A binder for this site on the [ribosomal protein uS5]-alanine N-acetyltransferase of Vibrionaceae has to satisfy several kinds of chemistry at once. A helical stretch sets arginines and a glutamine beside leucines, while the neighboring strands and loops mix aromatic rings with small polar groups. The problem is to cover the nonpolar surface without leaving buried charges or hydrogen-bonding groups unpaired.

Target sequence: MFHSIMQRSSTLKVDGLTVRLVTNKDARQIASYYQRNKQFLQPWEPLRDPAFFTVEGWERRLTQLAELHKHRLAYYFVIFMEGSEEVCGVINFSNLVRHPFYACHVGYSLDEKCQGKGIMRRALNAAIRWMFDVQQFHRVMAAYIPRNKRSAAVLKSAGFEQEGVAREYLLINGRWEDHILTARINPDWSQPSQ

Starting nanobody (VHH): EVQLVESGGGLVQAGGFLRLSCELRGSTSSNYIMAWFRQAPGKEREFVAGMDSNGNPLEFVKGRFTISRDNAKSTVYLQMSSLKPEDTAIYFCARLPGPGGFLLSDDVDYWGRGTQVTVSS

Folding the sequences together gives this model.
């Protein structure tokens, strides 16, 4: 029987994509991503302070994210299409709780230009496998607004299953929006060594 | 009106301990993260420890600081042990949105006034 090879690198190569953890050098590309997609993403995301759309704001965020990565408290990935230096999407893991829960929350978004090409499904699956195999999580959770058909389709194709409905879950554009709660379970989970 | 009231700061010798407390008053939401940040002079506020609305601690790897919660009072505590001069800072209680929010100072929706912790050598 062949031994499974676990991917230890935080840079993931996925069929025409690179998915990797952010670094301090990414501020310009990430700010540009959010600037280009501000109107496209706005219906689905909480309001952001203006600094969120600036290079300087992302420099500050990336400094803090570097500490969170070091302490295994969050993981923030950027997606690149092969041959491009532009960020085309993001995948972030937050609310990382280990023993006894071994669970976290995932958020994601994709550039409007990159829709409909299976990019987020492939990227999300790779990042979740890294969370399962390298970070030893048992459960990854995601939530979406019921009318967000794109997000529903992405999560279904990435193996998430519905677990319930959270009434008035997040304040989005002045309105408390219900969310569908979903999770993906790691079938190969084993308890980490002490 | 949401308010965060810190207490327990002060002057302590290196190697000592302190217990900070933060009471959340006036909250109408149950889906939030309570967290402690700290800010040394001339530095950015940095995350120290947090707790989600279900009472799960968000792991802080240093082993010297432990977060806990009083079930009945919406109060979180930061137990600080083996204190070092480098821990000298203003410690702020913070509330962040629930799932999907990061442990970043820019994502905090409510800040406490802060409590000074000074660790002498």
């Amino acid at each position: 029987m062949f031994h499974s090879i676990m991917q230890r690198s935080s840079t993931l190569k996925v069929d025409g994509l690179t998915v990797r953890l952010v670094t301090n050098k990414d501020a310009r590309q990430i700010a540009s991503y959010y600037q280009r997609n501000k109107q496209f993403l706005q219906p689905w995301e909480p309001l952001r302070d203006p600094a969120f759309f600036t290079v300087e704001g992302w420099e500050r965020r990336l400094t803090q994210l570097a500490e969170l990565h070091k302490h295994r408290l969050a993981y923030y990935f950027v997606i690149f299409m092969e041959g491009s230096e532009e960020v085309c999407g993001v995948i972030n893991f937050s609310n990382l709780v280990r023993h006894p829960f071994y669970a976290c929350h995932v958020g994601y978004s994709l550039d409007e230009k990159c829709q409909g090409k299976g990019i987020m499904r492939r990227a999300l699956n790779a990042a979740i496998r890294w969370m399962f195999d390298v970070q030893q999580f048992h459960r990854v959770m995601a939530a979406y607004i019921p009318r967000n058909k794109r997000s529903a389709a992405v999560l279904k194709s990435a193996g998430f299953e519905q677990e319930g409905v959270a009434r008035e879950y997040l304040l989005i554009n002045g309105r408390w929006e219900d969310h569908i709660l979903t999770a993906r379970i790691n079938p190969d989970w084993s308890q980490p060594s002490q | 009106e949401v308010q965060l009231v810190e207490s327990g700061g002060g002057l302590v010798q290196a190697g000592g301990f302190l217990r900070l407390s933060c009471e959340l008053r006036g909250s109408t939401s149950s889906n939030y993260i309570m967290a402690w940040f700290r800010q040394a002079p001339g530095k950015e506020r940095e995350f120290v420890a947090g707790m989600d609305s279900n009472g799960n601690p968000l792991e802080f790897v240093k082993g010297r600081f432990t977060i806990s919660r009083d079930n009945a009072k919406s109060t979180v505590y930061l137990q600080m042990s083996s204190l070092k001069p480098e821990d000298t800072a203003i410690y702020f209680c913070a509330r962040l949105p629930g799932p999907g929010g990061f442990l970043l100072s820019d994502d905090v929706d409510y800040w406490g006034r802060g409590t000074q912790v000074t660790v002498s050598s």

Residues are numbered sequentially along each chain, without an antibody numbering scheme. All structures and effects on binding described here were predicted by computer, and none was measured in a laboratory.

In the starting model, the binder's CDR3 ran from the target's Y169 and N95, across the strands, to the helix carrying R60 and R61. CDR2 and the framework added contacts around it. Each trial made one mutation in the reference, meaning the best design up to that point. Mutations always name binder positions.

Trial 1 was N56D, in CDR2, where the asparagine lay against the target's V97. The mutation was computed to be strongly unfavorable. The model could not place the variant with confidence, so its contacts were unknown. Aspartate is nearly the same shape as asparagine, which suggests that the trouble was a charge next to nonpolar surface.

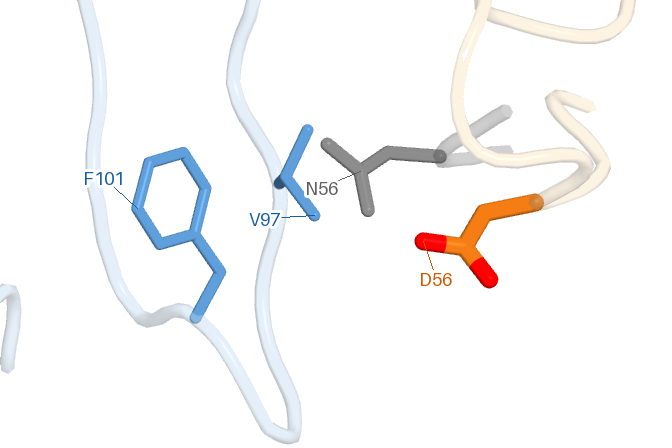
N56D beside the target's V97 and F101, with the old side chain in gray, the new one in orange and target residues in blue. Each close-up shows one of several predicted models, with close polar atoms joined by dashes; the text goes by what most predictions agree on, which may be fewer bonds.

Trial 2, L104T, replaced a CDR3 leucine that rested on R61, Q64 and L65 of the target helix. It was computed to be unfavorable. The threonine still met Q64 and L65 and now hydrogen-bonded to R61. Elsewhere, the backbones of binder G101 and L103 gained bonds to target S94 and Y76, respectively, while G100 lost its bond to N95 and F102 left S94. The new polar contacts apparently did not repay the loss of leucine's larger nonpolar surface.

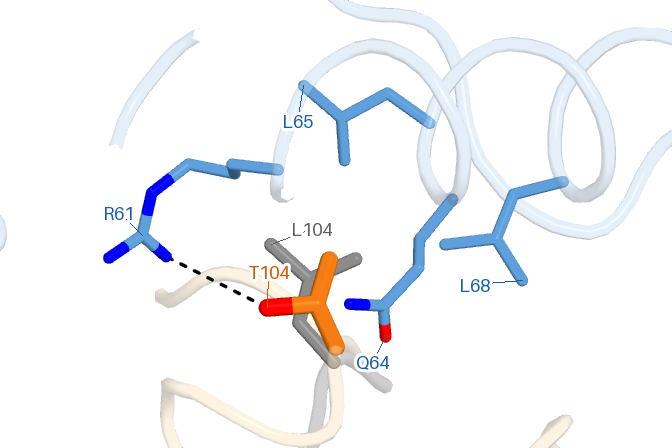
L104T with the target's R61, Q64, L65 and L68.

In trial 3, S105D altered a CDR3 serine that hydrogen-bonded to the target's Q64 through both backbone and side chain. The result was computed to be highly unfavorable, and no reliable binding pose emerged. Aspartate cannot donate a hydrogen bond as a hydroxyl does, and it may also have crowded negative charge beside the binder's D106 and D107.

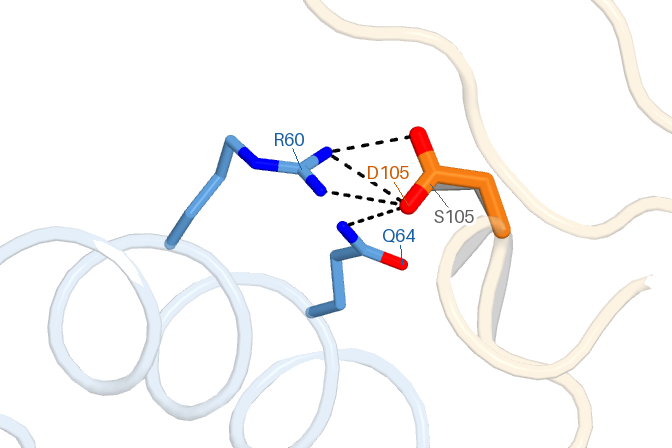
S105D with the target's R60 and Q64.

Trial 4 made I33A in CDR1, at an isoleucine that only grazed the target's N95. This was computed to be strongly unfavorable, and the model settled on no convincing complex. So light a contact does not explain the effect. The isoleucine may instead have supported the binder's own loops.

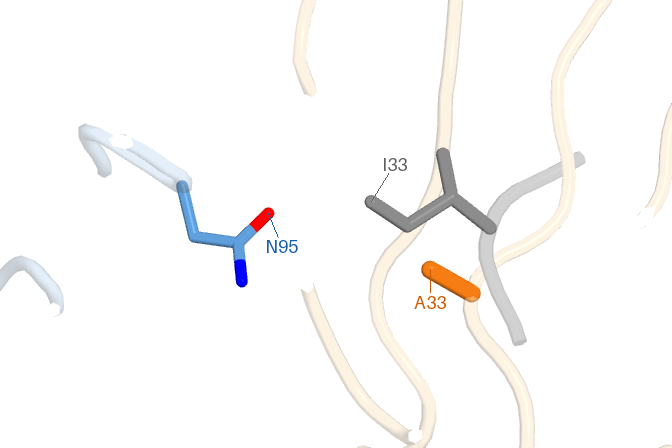
I33A near the target's N95.

Trial 5, N56G, removed the side chain that lay on the target's V97. Its effect was computed to be unfavorable. The glycine kept no consistent contact with the target, and although the binder's L58 moved onto V97, framework E44 lost touch with the target's R60. Together with N56D, this suggested that the position benefited from a neutral side chain covering the valine.

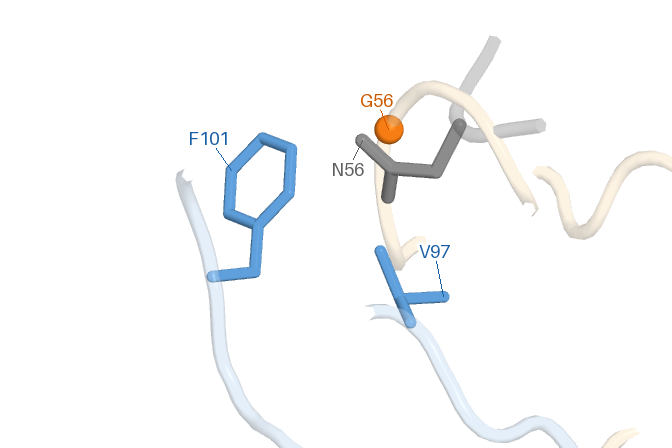
N56G with the target's V97 and F101.

Trial 6 was E59Q, at a CDR2 glutamate on the fringe of the target's L73. The mutation was computed to be favorable, and this variant became the reference. The glutamine touched L73 just as lightly, so the contacts offered no explanation. A neutral amide may simply have been easier to hold near a leucine than a carboxylate.

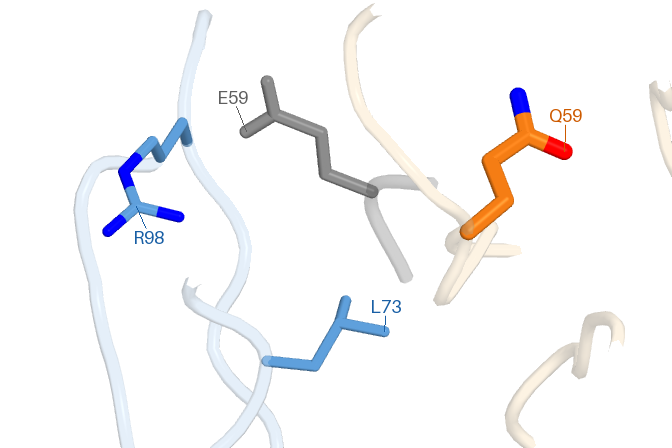
E59Q with the target's L73 and R98.

Trial 7 tested S105E, putting a long acidic side chain in place of the serine bonded to the target's Q64. It was computed to be unfavorable. The backbone bond to Q64 survived, but the side-chain bond did not, and framework F47 came away from the target's L68. Glutamate was probably too long to stand in for the hydroxyl.

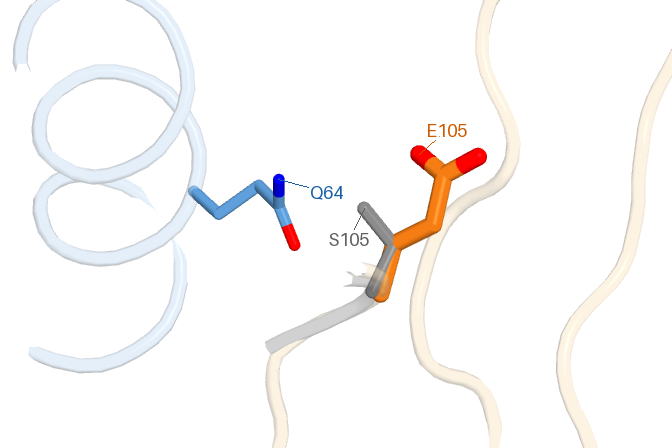
S105E with the target's Q64.

In trial 8, S105Q exchanged the same Q64-bound serine for a neutral amide. This too was computed to be unfavorable, and again only the backbone held Q64. Since glutamine is uncharged and can both donate and accept hydrogen bonds, reach and geometry seemed to matter here more than charge alone.

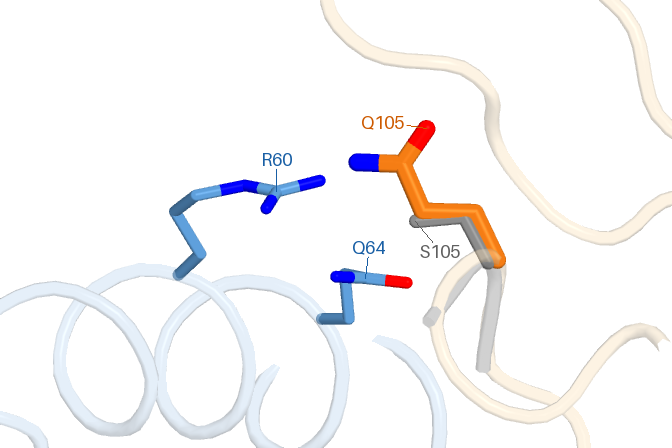
S105Q with the target's R60 and Q64.

Trial 9, G100N, added a side chain to a CDR3 glycine whose backbone bonded to the target's N95. The change was computed to be favorable and joined E59Q in the reference. The asparagine lay against the target's H105 and hydrogen-bonded to H105 and Y169, while the backbone of binder P99 picked up a bond to N95. The amide probably reached polar partners that glycine had left unused, without costing the loop its hold on N95.

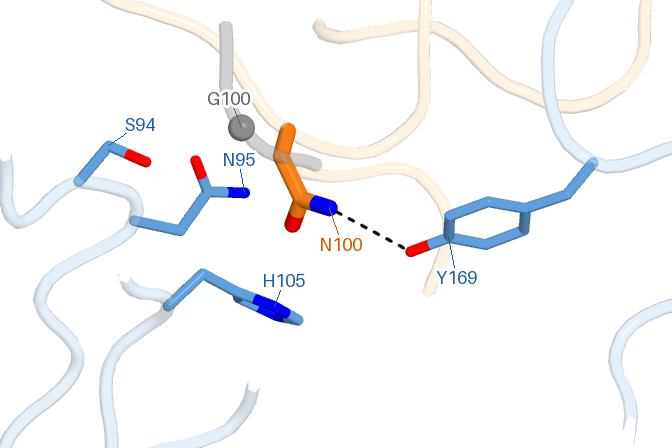
G100N among the target's S94, N95, H105 and Y169.

Trial 10 was I33H, which put a polar ring where the isoleucine had brushed the target's N95. It was computed to be highly unfavorable. The histidine did hydrogen-bond to N95, but binder N100 lost its packing on H105 and its bond to Y169, and the G101 backbone lost a bond to N95. The ring seems to have gained its own contact by disturbing CDR3.

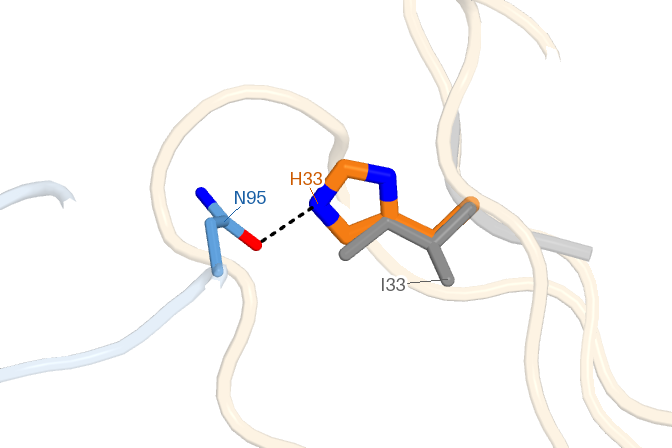
I33H with the target's N95.

Trial 11, S105H, brought an imidazole to the position where serine bonded to the target's Q64. The outcome was computed to be strongly unfavorable, with no trustworthy placement of the binder. A rigid, bulky ring plausibly could not reproduce the short hydroxyl's bond.

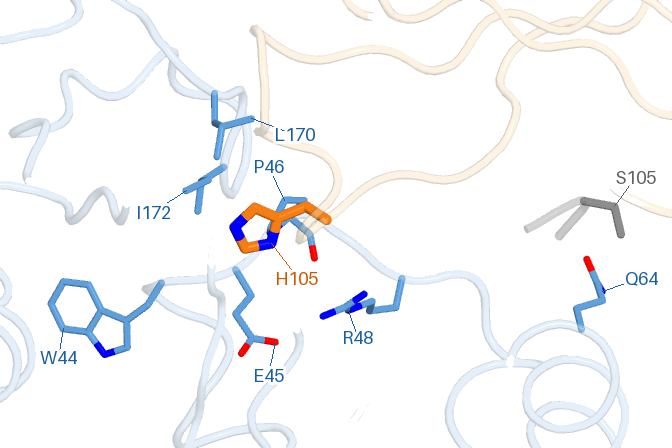
S105H laid onto the earlier design's pose, with target residues including Q64, W44, R48 and L170.

In trial 12, G98I changed a CDR3 glycine that made only passing contact with the target's L170. The mutation was computed to be unfavorable. Isoleucine engaged L170 no better. Binder P99 settled onto that leucine but lost its backbone bond to N95, and N100 lost both its packing on H105 and its bond to Y169. A branched side chain probably restricted a bend that positioned the next residues.

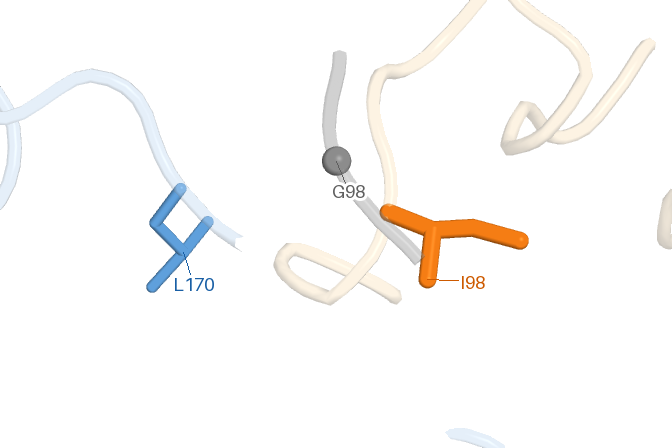
G98I with the target's L170.

Trial 13 tried I33S, a small polar replacement for the isoleucine at the edge of the target's N95. This was computed to be highly unfavorable. Serine made no lasting target contact, framework F47 left L68 and L73, and framework F60 left L73. With alanine, histidine and serine all faring badly, the isoleucine's nonpolar bulk and shape most likely helped organize the binding surface.

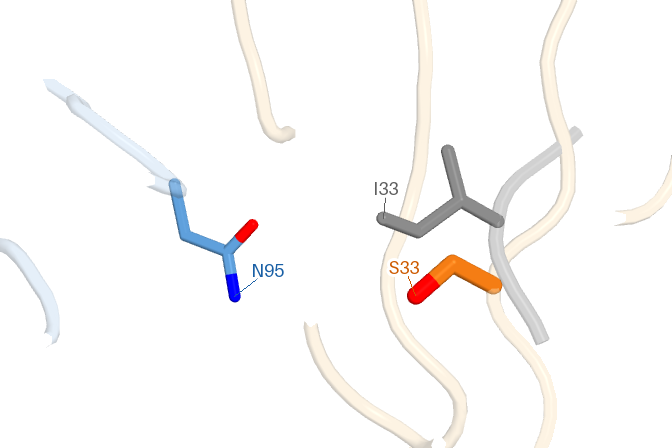
I33S near the target's N95.

Trial 14 was L103P, at a CDR3 leucine packed against the target's L68. It was computed to be unfavorable. Proline kept that contact, and binder F102 gained one with the target's F93, so the contacts did not account for the decline. Proline's smaller surface or constrained backbone may have fitted less well.

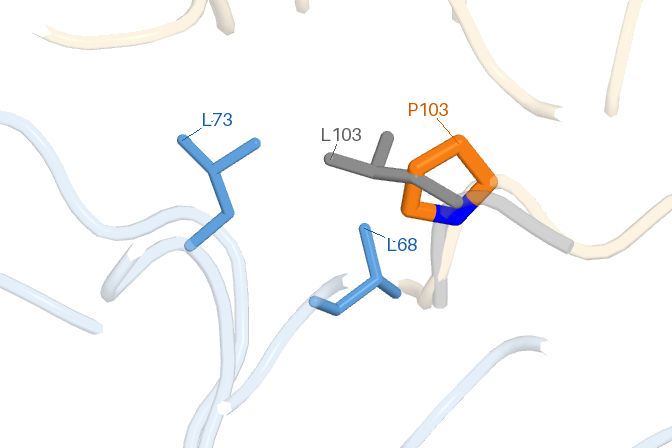
L103P with the target's L68 and L73.

In trial 15, S105G stripped away the serine side chain that bonded to the target's Q64. The effect was computed to be strongly unfavorable, and the binder's position became uncertain. Glycine has no hydroxyl and may also have loosened the loop. Taken with the larger replacements, it suggested that smallness alone was insufficient and that a short hydrogen-bonding side chain was needed.

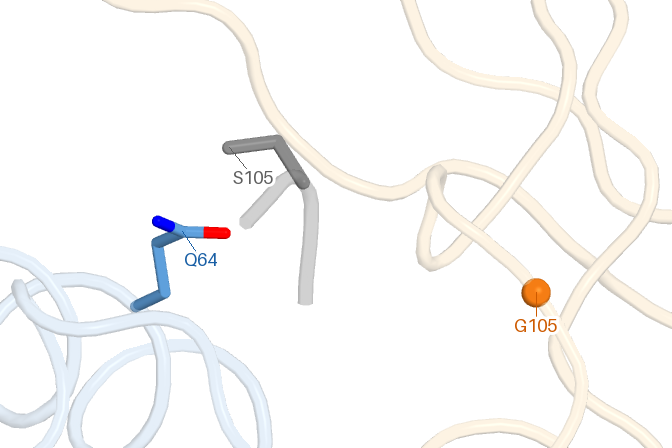
S105G laid onto the earlier design's pose, with the target's Q64.

Trial 16, L103M, swapped the leucine on the target's L68 for an unbranched nonpolar chain. It was computed to be highly unfavorable. Methionine scarcely reached L68, binder F47 lost L68 and L73, and binder F60 lost H71. New packing of Q59 on L73 and of N100 on N95 did not compensate. As with proline, hydrophobicity was not enough, and leucine's branched shape seemed to suit this patch.

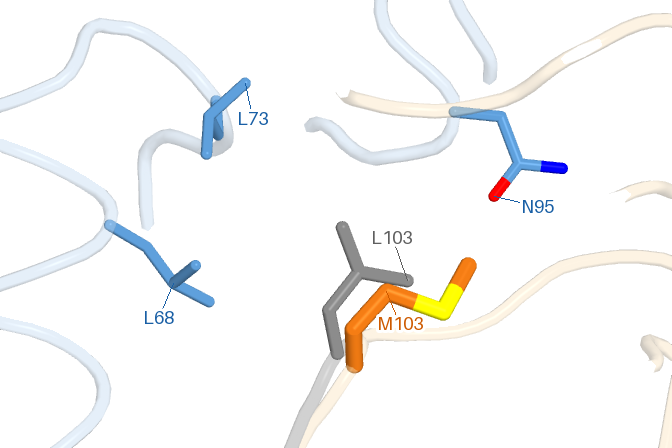
L103M with the target's L68, L73 and N95.

Trial 17 made F102L, at a CDR3 phenylalanine lying on Y76, N92 and S94 in the target's strands. The mutation was computed to be favorable and was carried into the reference. Leucine retained Y76 and N92 but gave up S94, while binder N100 gained packing and a hydrogen bond with N95. The smaller side chain may have let the loop sit closer while still covering the tyrosine.

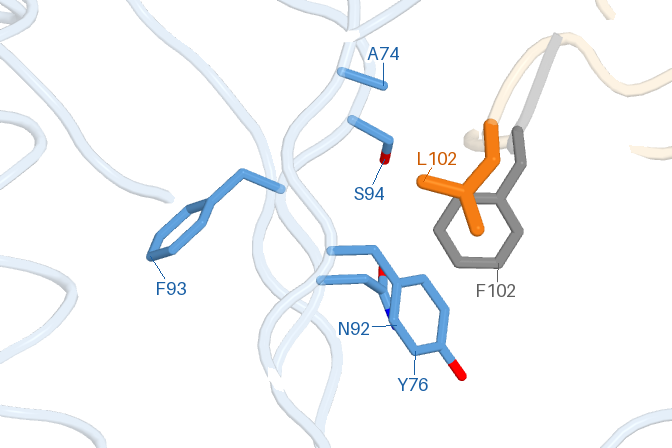
F102L with the target's A74, Y76, N92, F93 and S94.

Trial 18, L102H, replaced that leucine on the target's Y76 and N92 with a polar ring. It was computed to be unfavorable. Histidine packed against Y76 and hydrogen-bonded to it, but no longer met N92. Binder E44 regained contact with R60, whereas N31 in CDR1 lost its bond to the backbone of Y169. Since leucine outperformed both rings, a compact aliphatic side chain appeared the better match.

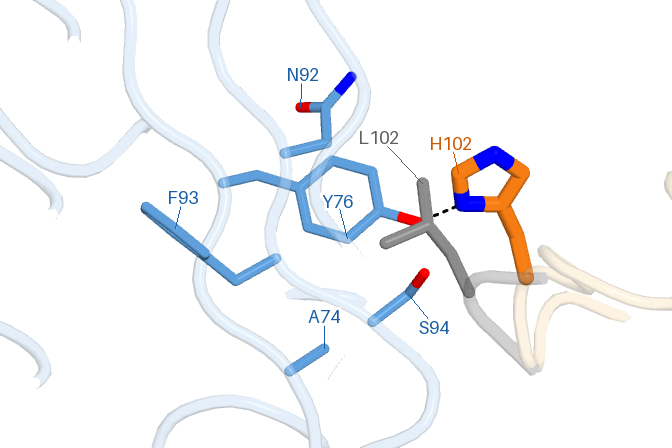
L102H with the target's A74, Y76, N92, F93 and S94.

The best design overall was the one from trial 17, carrying E59Q, G100N and F102L. It was computed to be far more favorable than the start, and its interface was modelled with confidence.

Final sequence: EVQLVESGGGLVQAGGFLRLSCELRGSTSSNYIMAWFRQAPGKEREFVAGMDSNGNPLQFVKGRFTISRDNAKSTVYLQMSSLKPEDTAIYFCARLPGPNGLLLSDDVDYWGRGTQVTVSS

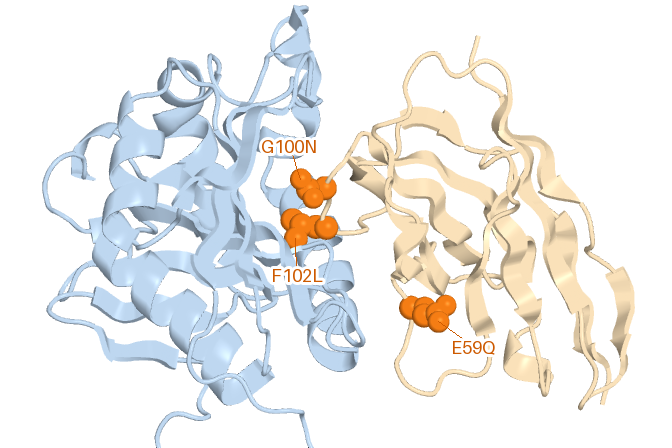
The final complex, with the target in pale blue, the binder in pale orange and the side chains that differ from the start as orange spheres.

For this target, the predictions favored an interface carried mainly by CDR3. At the polar end, they favored an asparagine at binder position 100 bonding to the target's N95, H105 and Y169, with the backbones of P99 and G101 also holding N95 and a flexible glycine at 98. In the middle, they favored leucines at 102 against Y76 and N92, at 103 against L68, and at 104 against R61, Q64 and L65. Serine at 105, bonded to Q64, outdid every replacement tried. The binder's D106 and D107 formed salt bridges with R60 and R61, respectively, though neither was varied.

Outside CDR3, the predictions favored neutral amides at 56, over the target's V97, and at 59, near L73, along with isoleucine at 33 despite its slight contact. Other untested supports were binder F47 and F60 on the patch formed by L68, H71 and L73, L58 on N95, and N31 on the backbone of Y169. The predictions argued against acids beside the nonpolar patches, against resizing position 105, and against trading well-fitted nonpolar side chains for a new hydrogen bond, as at 33, 102 and 104.